Trial by trial: reshaping a small helical binder for an NTF2-like protein

The target is a nuclear transport factor 2 (NTF2) family protein from the bacterium Phenylobacterium, and the sequence used here may be one domain of it. Proteins of this family typically fold into a cone, with a curved beta sheet wrapped against helices. The binder is a minibinder, a single small helical chain of 71 residues. Every structure and ranking below is computed, and no experiment stands behind any of them.

The target sequence: MRRFILGAALALGCAMPAVAADAEDAAIVAQIERFFGAMRAQDTATLKAILVDDAALTAQRVRPEGVQLRRYVGREWADSVGGQPGLDERVWDPLVMRRGPMAVVWAPYEFRLNGKTTHCGIDVFDMVKIEGAWRIAHLMWTQEPDGCAELKAPPKKR

The starting binder: EDFTKEIERLDRYLQSDMPDEAKSQRANLVIAILDSEKDLDRVEEVVKKNGLPDAQEILKYIEERREKVRQ

The two are predicted to dock like this:
Amino acid sequence: MRRFILGAALALGCAMPAVAADAEDAAIVAQIERFFGAMRAQDTATLKAILVDDAALTAQRVRPEGVQLRRYVGREWADSVGGQPGLDERVWDPLVMRRGPMAVVWAPYEFRLNGKTTHCGIDVFDMVKIEGAWRIAHLMWTQEPDGCAELKAPPKKR
Amino acid sequence: EDFTKEIERLDRYLQSDMPDEAKSQRANLVIAILDSEKDLDRVEEVVKKNGLPDAQEILKYIEERREKVRQ
């Protein structure tokens, strides 16, 4: 019984770094999707497992009097979110910038309560790879109740 | 659109044993989906009735939403 992996890896010479980068980027995005899946499922344990122990979260709102920040302790935020049914956050077109065990992900998002949109915004994830797993060290986001149409619009080509 | 059930669910949720942070988050999410002054007035009464520690911040957000709906 011979199972040779047809690892004709030599045929991938010039493309190999791009393929490896895509695999790590895919793993990062998969952890972000797992995080949102845990929110939808009220799975507090998974939320806490993806956050690092001392993760902080920061909401940003632009108000007439200026930019306002609201900060959360990550595990307390996870308890609050895990106790709430009907939460649904989804991102599209995530942009991953990675260097070794560090990555930053920029992604537009839409948030829904029981299927109804509450707001959109930008999520920025500071990711760290620890013991083979990508985890969230910090999550910053904008809260833009009126921003959904613009954020969902196709990018301008020129 | 008819948001009566969502406002009633919020009222029950604010009376539950959930942590104050969860209650505040839920209130803000419900306020974000409302599209009339009538429904915003109803949620304002629910928030005032339940005595959340951050009620003043939530009431300020309701007023911001009310101004948007008026336009």
């Amino acid at each position: 019984m011979r199972r040779f992996i047809l690892g004709a890896a030599l045929a991938l010479g010039c493309a190999m770094p791009a393929v490896a980068a895509d695999a790590e980027d895919a793993a990062i995005v998969a952890q972000i999707e797992r995080f949102f899946g845990a929110m939808r499922a009220q799975d507090t344990a998974t939320l806490k497992a993806i956050l690092v122990d001392d993760a902080a979260l920061t909401a940003q709102r632009v108000r007439p009097e200026g930019v306002q920040l609201r900060r959360y302790v990550g595990r307390e935020w996870a308890d609050s979110v895990g106790g709430q049914p009907g939460l649904d956050e989804r991102v599209w077109d995530p942009l991953v910038m990675r260097r070794g065990p560090m990555a930053v992900v920029w992604a537009p998002y839409e948030f829904r309560l029981n299927g109804k949109t509450t707001h959109c915004g930008i999520d920025v994830f500071d990711m760290v790879k620890i013991e083979g797993a990508w985890r969230i060290a910090h999550l910053m986001w904008t809260q833009e109740p009126d921003g959904c149409a613009e954020l969902k619009a196709p990018p301008k080509k020129r | 659109e008819d948001f009566t059930k969502e406002i009633e669910r919020l009222d029950r949720y604010l009376q539950s044993d959930m942590p104050d942070e969860a209650k505040s988050q839920r209130a803000n999410l419900v306020i974000a989906i409302l599209d009339s002054e009538k429904d915003l007035d109803r949620v304002e009464e629910v928030v005032k009735k339940n005595g959340l520690p951050d009620a003043q911040e939530i009431l300020k957000y309701i007023e911001e939403r009310r101004e948007k709906v008026r336009q």

The site spans a stretch of sheet and its neighboring loops and helix ends. The strands supply many of the basic residues, R61, R63, R70, R71 and K116, along with Y72, F111, L113 and T118. Loops add P64, E65, Q84, P85, N114, P145 and D146, while E76, D79, S80 and G83 come from helices. It is a largely polar, positively charged surface with a few greasy spots. The starting binder meets it with its N-terminal loop and helix 1, with helix 2, and with its C-terminal helix 4. In each trial, two substitutions are made together in the best design so far, called the template.

Trial 1 makes R9S and L29P, in helix 1 and helix 2. The variant ranks far lower, and the starting design stays the template. Before the change, the binder's R9 only grazes the target's N114, while L29 sits against F111 and T118. Afterward the model no longer places the binder reliably, so there are no new contacts to compare. Proline disrupts helices, which probably matters in the middle of helix 2, though R9S is not ruled out.

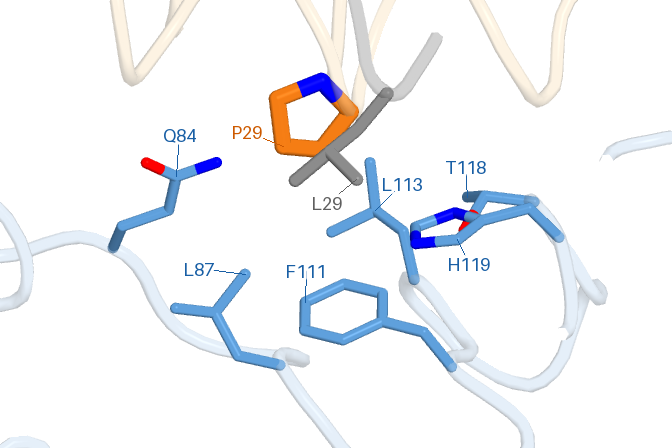
Close-up of L29P, with the old side chain in gray, the new one in orange and target residues including F111 and T118 in blue. Throughout, dashed lines are the polar contacts of just the one model drawn; the discussion ignores those that don't recur across predictions.

Trial 2 pairs E1Y, in the N-terminal loop, with K68R, near the end of helix 4. The result is a poorer predicted binder, and the template is unchanged. The binder's E1 forms a salt bridge with the target's K116; Y1 still touches that lysine but has no charge to offer it. R68 keeps the salt bridge that K68 makes with D146. Elsewhere, the binder's R26 loses its contact with Q84. The missing charge pair at K116 is a plausible reason for the drop.

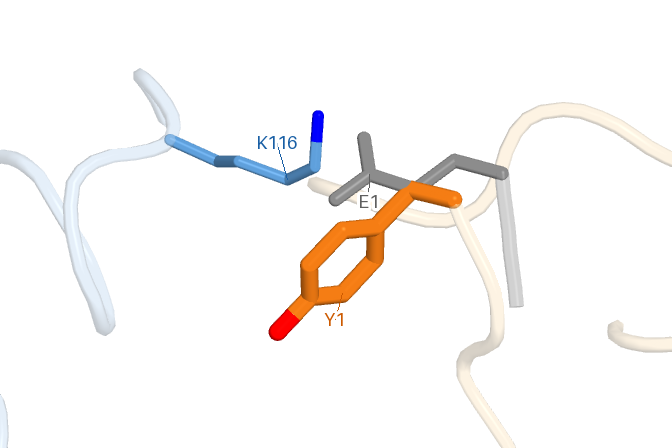
Close-up of E1Y beside the target's K116, with the old binder laid onto the new pose.

Trial 3 joins M18N, in the loop between helices 1 and 2, to Y61G, in helix 4. Predicted affinity falls sharply, and the template holds. M18 has no lasting contact with the target here, and the binder's Y61 only lightly touches R61 and P145. The variant has no dependable predicted pose. Glycine removes the whole tyrosine side chain and loosens a helix, so Y61G may be the costlier change, but the contacts alone do not explain so large a fall.

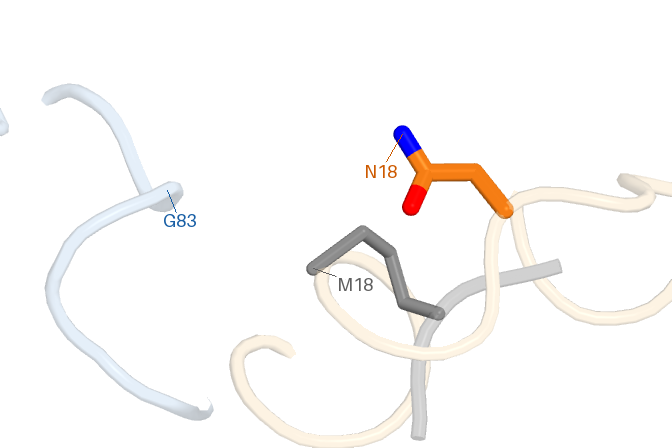
Close-up of M18N, with the target's G83 drawn.

Trial 4 places Q25Y and L29N together in helix 2. This variant is far worse by prediction, so the template carries on. Q25 has light contacts with the target's Y72, W77 and Q84, and L29 lies on F111 and T118. With both changed, the model loses a trustworthy placement. Tyrosine is much bulkier than glutamine and asparagine is more polar than leucine; either could be at fault, and the pair cannot be separated.

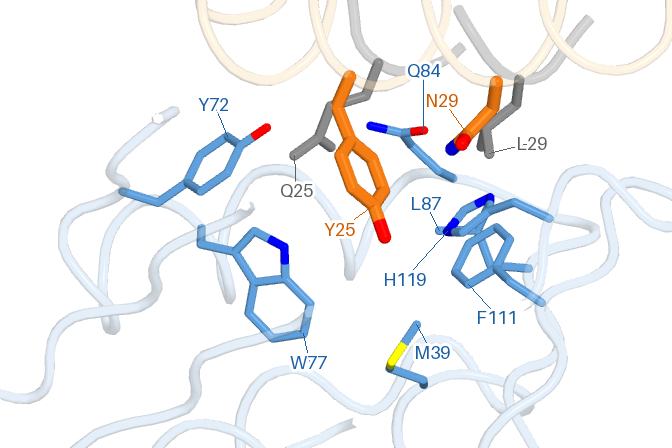
Close-up of Q25Y and L29N, with target residues including Y72, W77 and F111.

Trial 5 combines F3W, in the N-terminal loop, with R26L, in helix 2. The pair is predicted to impair binding, and the template is kept. W3 covers the target's K116 much as F3 does. L26 still touches Q84 but cannot make the hydrogen bond that R26's side chain gives to the backbone of P85. The binder's R9 gains hydrogen bonds to Q84 and to the backbone of G83, and I33's backbone gains one to K116, while E1 loses its salt bridge with K116. The lost polar and charged contacts may outweigh the gains.

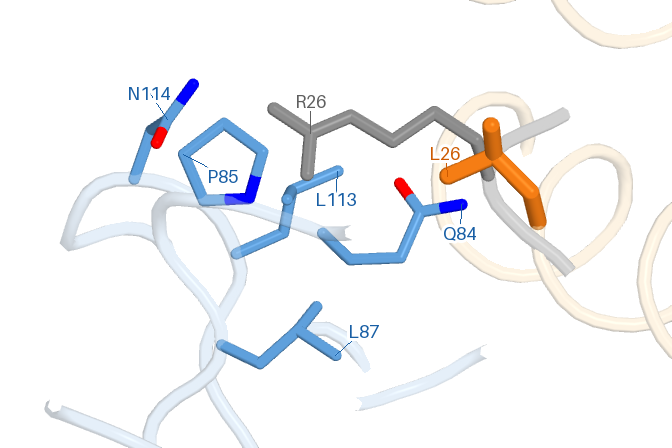
Close-up of R26L, with target residues including Q84 and P85.

Trial 6 brings L29H, in helix 2, together with E57Q, in helix 4. The variant ranks far below the template, which remains in place. L29 rests on the target's F111 and T118, and the binder's E57 pairs its negative charge with R70. No reliable pose is predicted once both are replaced. Glutamine is similar in size to glutamate but uncharged, so a lost charge pair may contribute, as may the swap of a greasy leucine for a polar ring.

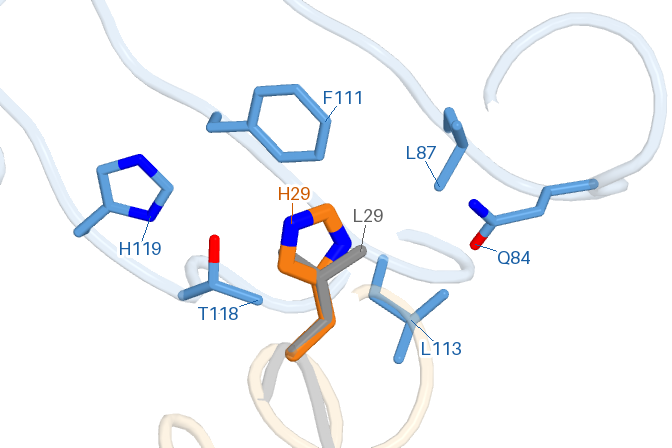
Close-up of L29H, laid onto the earlier design's pose, with target residues including F111 and T118.

Trial 7 makes Y13F, in helix 1, and E21D, at the start of helix 2. It ranks far higher, and the variant becomes the new template. Y13 sits against the target's Q84; F13 does the same and also reaches G83. D21 keeps the contact with Y72 that E21 has. Phenylalanine is the less polar ring, which may suit this spot, but the recorded contacts change little for so large a gain, and the two substitutions are not tested apart.

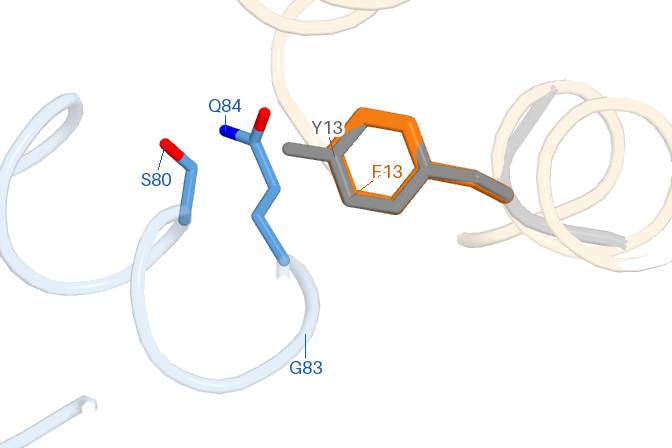
Close-up of Y13F beside the target's S80, G83 and Q84, with the old binder laid onto the new pose.

Trial 8 changes Q25D, in helix 2, and D54Q, in the loop before helix 4. The result is a better predicted binder, and both substitutions are carried forward. In the template, Q25 hydrogen-bonds to the target's W77 and D54 forms a salt bridge with R70. Now D25 holds that salt bridge, with a hydrogen bond to Y72 and contact along it, while Q54 just brushes R70. F13 loses its touch on G83. In effect the acid facing R70 moves from a loop to a helix, which may be the benefit.

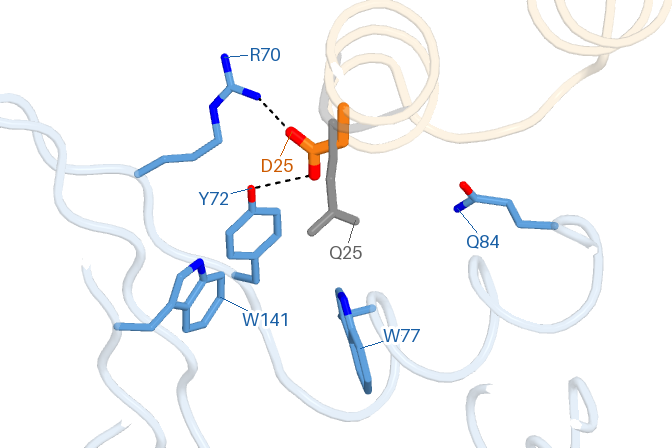
Close-up of Q25D, with target residues including R70, Y72 and W77.

Trial 9 tests M18G, in the loop, with A32D, in helix 2. Predicted affinity drops, and the template from trial 8 stands. M18 now leans on the target's S80, a contact that G18 has no side chain to make. D32 still meets T118, as A32 does. F13 regains G83, but D25 loses its salt bridge with R70. That loss and the empty position 18 both fit the lower rank, without showing which weighs more.

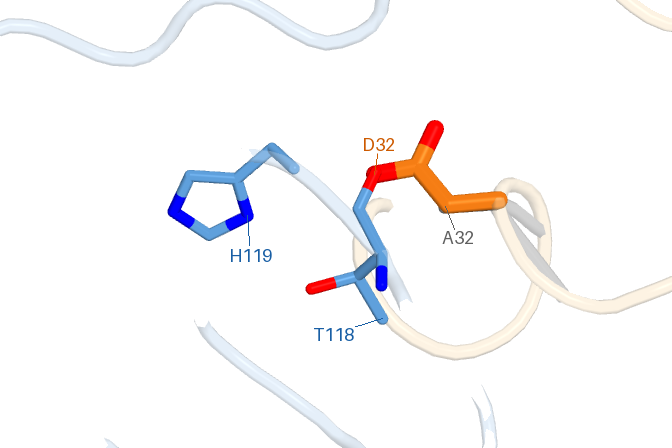
Close-up of A32D, with the target's T118 and H119.

Trial 10 introduces E6K and R9I, both in helix 1. The model ranks this variant far lower, and the template does not move. E6 touches the target's L113 and hydrogen-bonds to N114, while R9 lies against P85. With both replaced, the predicted placement is no longer dependable. E6K flips a charge near a site rich in basic residues, so repulsion is a reasonable suspicion, though R9I changes at the same time.

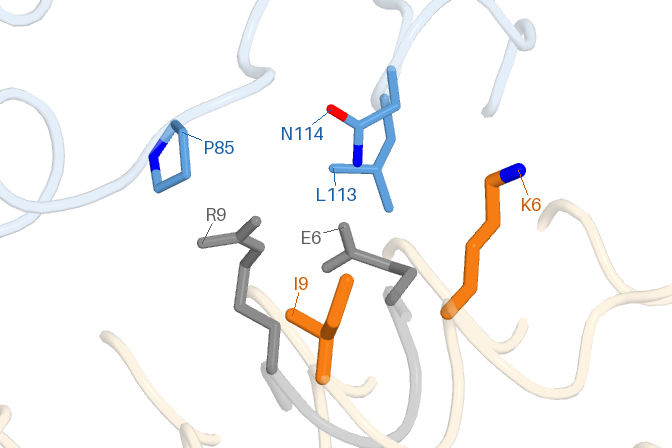
Close-up of E6K and R9I, with the target's P85, L113 and N114.

Trial 11 sets F3A, in the N-terminal loop, alongside V30Q, in helix 2. It is predicted to bind much more weakly, leaving the template as it was. F3 covers the target's K116, and A3 is too small to keep a steady contact there. Position 30 only skims L113 with either side chain. D25 picks up a salt bridge with R61, which does not rescue the rank. The lost aromatic ring on K116 is the likelier cause.

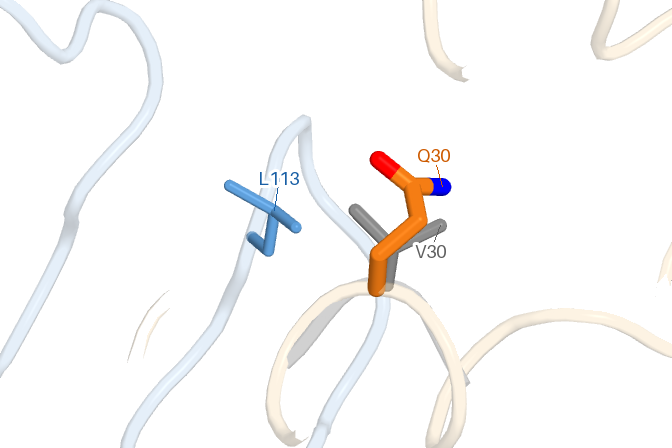
Close-up of V30Q, with the target's L113.

Trial 12 applies R9L and F13Y, both in helix 1. The variant is a far poorer predicted binder, and the template is retained. L9 loses the contact that R9 has with the target's P85. Y13 still lies on Q84 and adds a hydrogen bond to it, as does the binder's R26, but D25 no longer lies against Y72. The extra hydrogen bonds evidently do not compensate in the model; the cost may lie in either substitution.

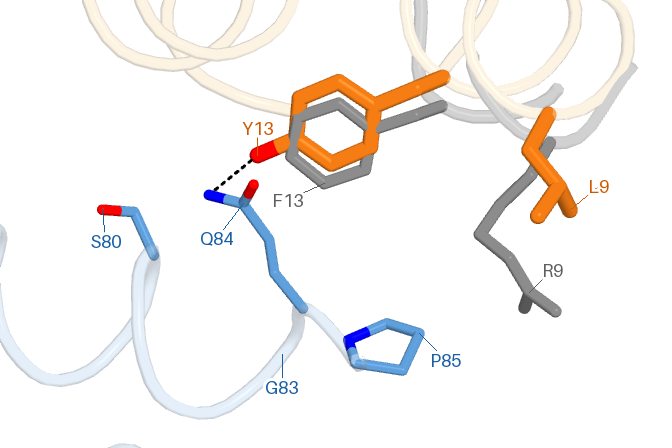
Close-up of R9L and F13Y, with the target's S80, G83, Q84 and P85.

Trial 13 swaps in D25I, in helix 2, and Q54W, in the loop before helix 4. Its predicted rank falls a long way, and the template persists. D25 has a salt bridge with the target's R70 and a hydrogen bond to Y72; I25 keeps only the contact with Y72. W54 now lies against R70, where Q54 hardly reaches it. A bulky ring on the arginine apparently does not replace a negative charge beside it.

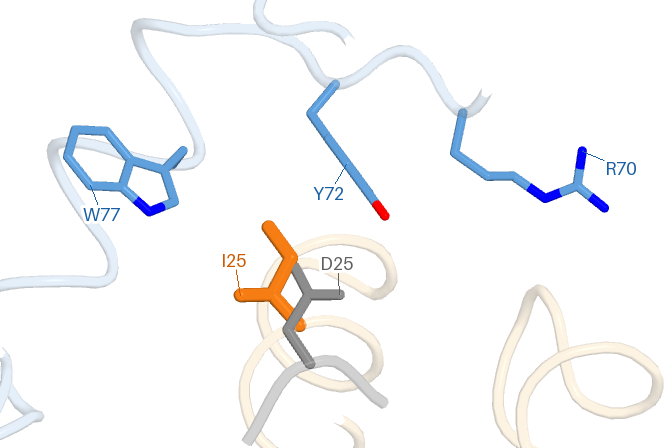
Close-up of D25I, with the target's R70, Y72 and W77.

Trial 14 unites R9S, in helix 1, and E64F, in helix 4. The variant ranks about level with the template, which is kept. S9 loses R9's contact with the target's P85. E64 gives up its salt bridge with R63, and F64 instead rests on P64 and P145. Around them, D25 trades R70 for R61, N28 hydrogen-bonds to R63, Y61 lies against R63, and K60 loses its salt bridge with E65. Greasy contact with the prolines may offset the lost charge pairs.

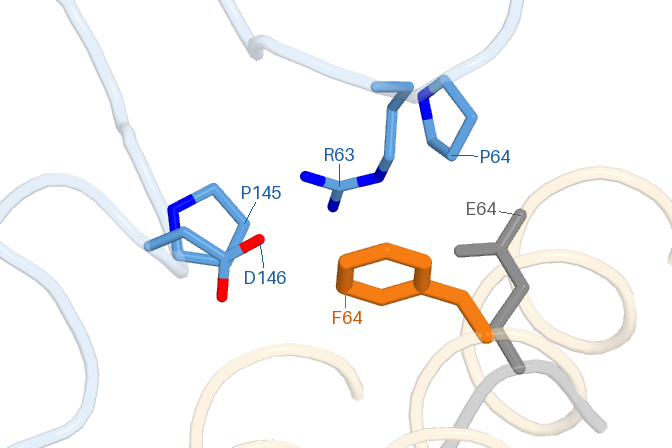
Close-up of E64F, with the target's R63, P64, P145 and D146.

Trial 15 features F13Y, in helix 1, and E57M, in helix 4. Together they are predicted to impair binding, and the template continues. Y13 keeps its place on the target's Q84 and adds a hydrogen bond to it. At position 57, both glutamate and methionine make only slight contact with Q68. The listed contacts therefore do not account for the drop; the loss of E57's negative charge near a basic surface is one possibility.

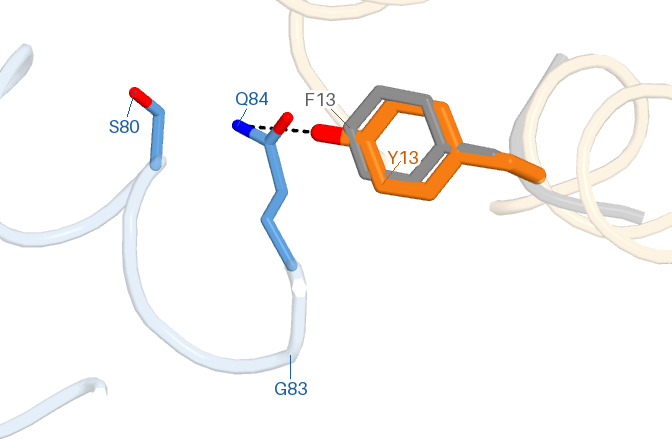
Close-up of F13Y, with the target's S80, G83 and Q84.

Trial 16 installs M18Y, in the loop, and L29N, in helix 2. The pair is predicted to improve binding and becomes the new template. M18 touches only the target's S80, whereas Y18 spreads over D79, S80 and G83. N29 keeps L29's contacts with F111 and T118 and adds a hydrogen bond to T118. F13 meets G83 again, D21 hydrogen-bonds to the backbone of R71, and D25 to Q143, though D25 no longer lies against Y72. A larger ring in the loop and a polar group facing T118 both fit the gain.

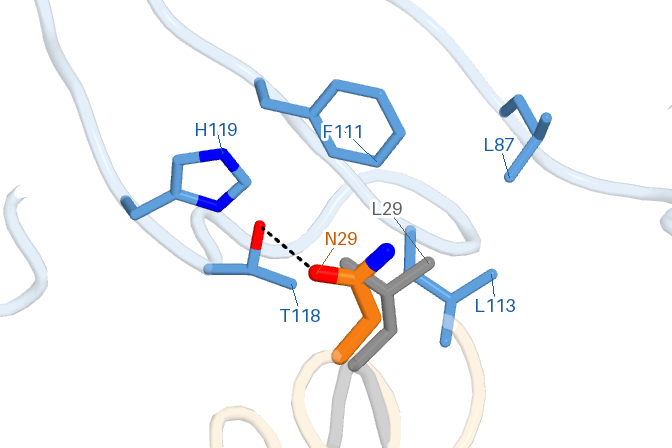
Close-up of L29N, with target residues including F111, T118 and H119.

Trial 17 exchanges D21F and N29P, both in helix 2. The variant ranks far lower, and the template from trial 16 remains. D21 touches the target's R70 and Y72 and hydrogen-bonds to the backbone of R71, while N29 holds F111 and T118. After the change there is no reliable pose. Losing an acid among arginines and putting a proline within a helix are both likely to hurt, and the trial does not divide the blame.

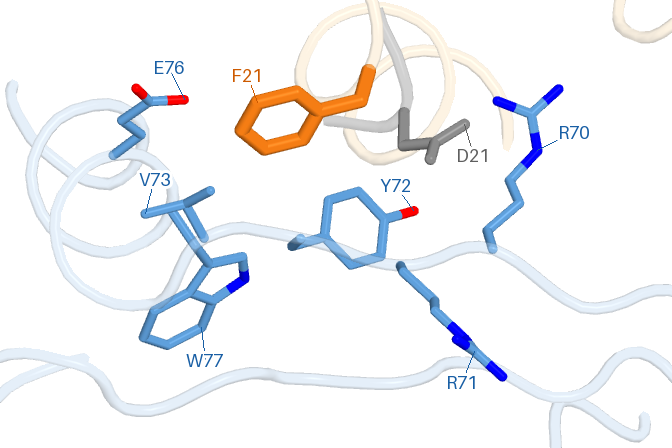
Close-up of D21F, with target residues including R70, R71 and Y72.

The best design overall is the one from trial 16. It carries Y13F, M18Y, E21D, Q25D, L29N and D54Q, and ranks far above the starting binder by prediction.

The best design: EDFTKEIERLDRFLQSDYPDDAKSDRANNVIAILDSEKDLDRVEEVVKKNGLPQAQEILKYIEERREKVRQ

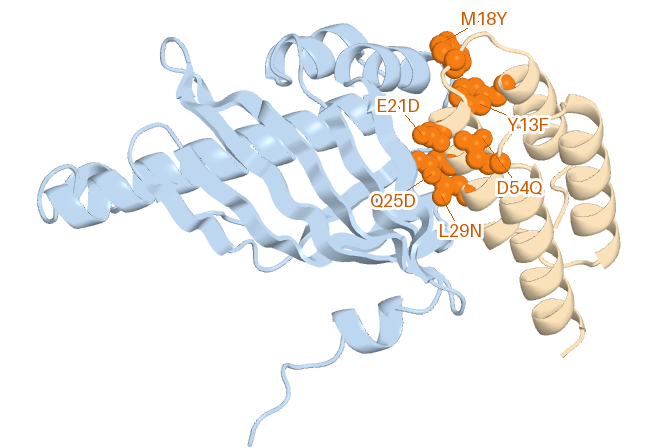
The whole complex, with the target in pale blue, the binder in pale orange and the side chains that differ from the start as orange spheres.

What does this target want from a binder? Above all, the predictions favor acids facing its basic residues. In the best design, D25 pairs with the target's R70 and hydrogen-bonds to Y72 and Q143, D21 reaches R70 and the backbone of R71, E57 also pairs with R70, E64 pairs with R63, and E1 pairs with K116. Position 25 has the clearest support: aspartate arrives with a gain, and isoleucine brings a large loss, though position 54 changes both times. Position 64 looks more forgiving, since phenylalanine there, alongside R9S, leaves the rank about level. At the other end of helix 4, a basic residue at 68 suits the target's D146.

Rings matter too, each in its place. The predictions favor an aromatic at position 3 over K116, phenylalanine at 13 against G83 and Q84, and tyrosine at 18 over D79, S80 and G83. Tyrosine at 13 accompanies a loss both times it replaces phenylalanine, despite its added hydrogen bond, but always with a partner substitution. In helix 2, R26 is worth keeping for its hydrogen bond to the backbone of P85. Asparagine at 29 suits F111 and T118 in the best design, yet it fails beside Q25Y, so its value may depend on its neighbors.

The things to avoid are proline at 29, which costs the reliable pose both times it appears, loss of the acids at 21 and 25, and a bare glycine at 18 or 61. Reversing the charge at position 6 also looks risky. Because every trial changes two residues, these are leanings of the model, best checked one substitution at a time.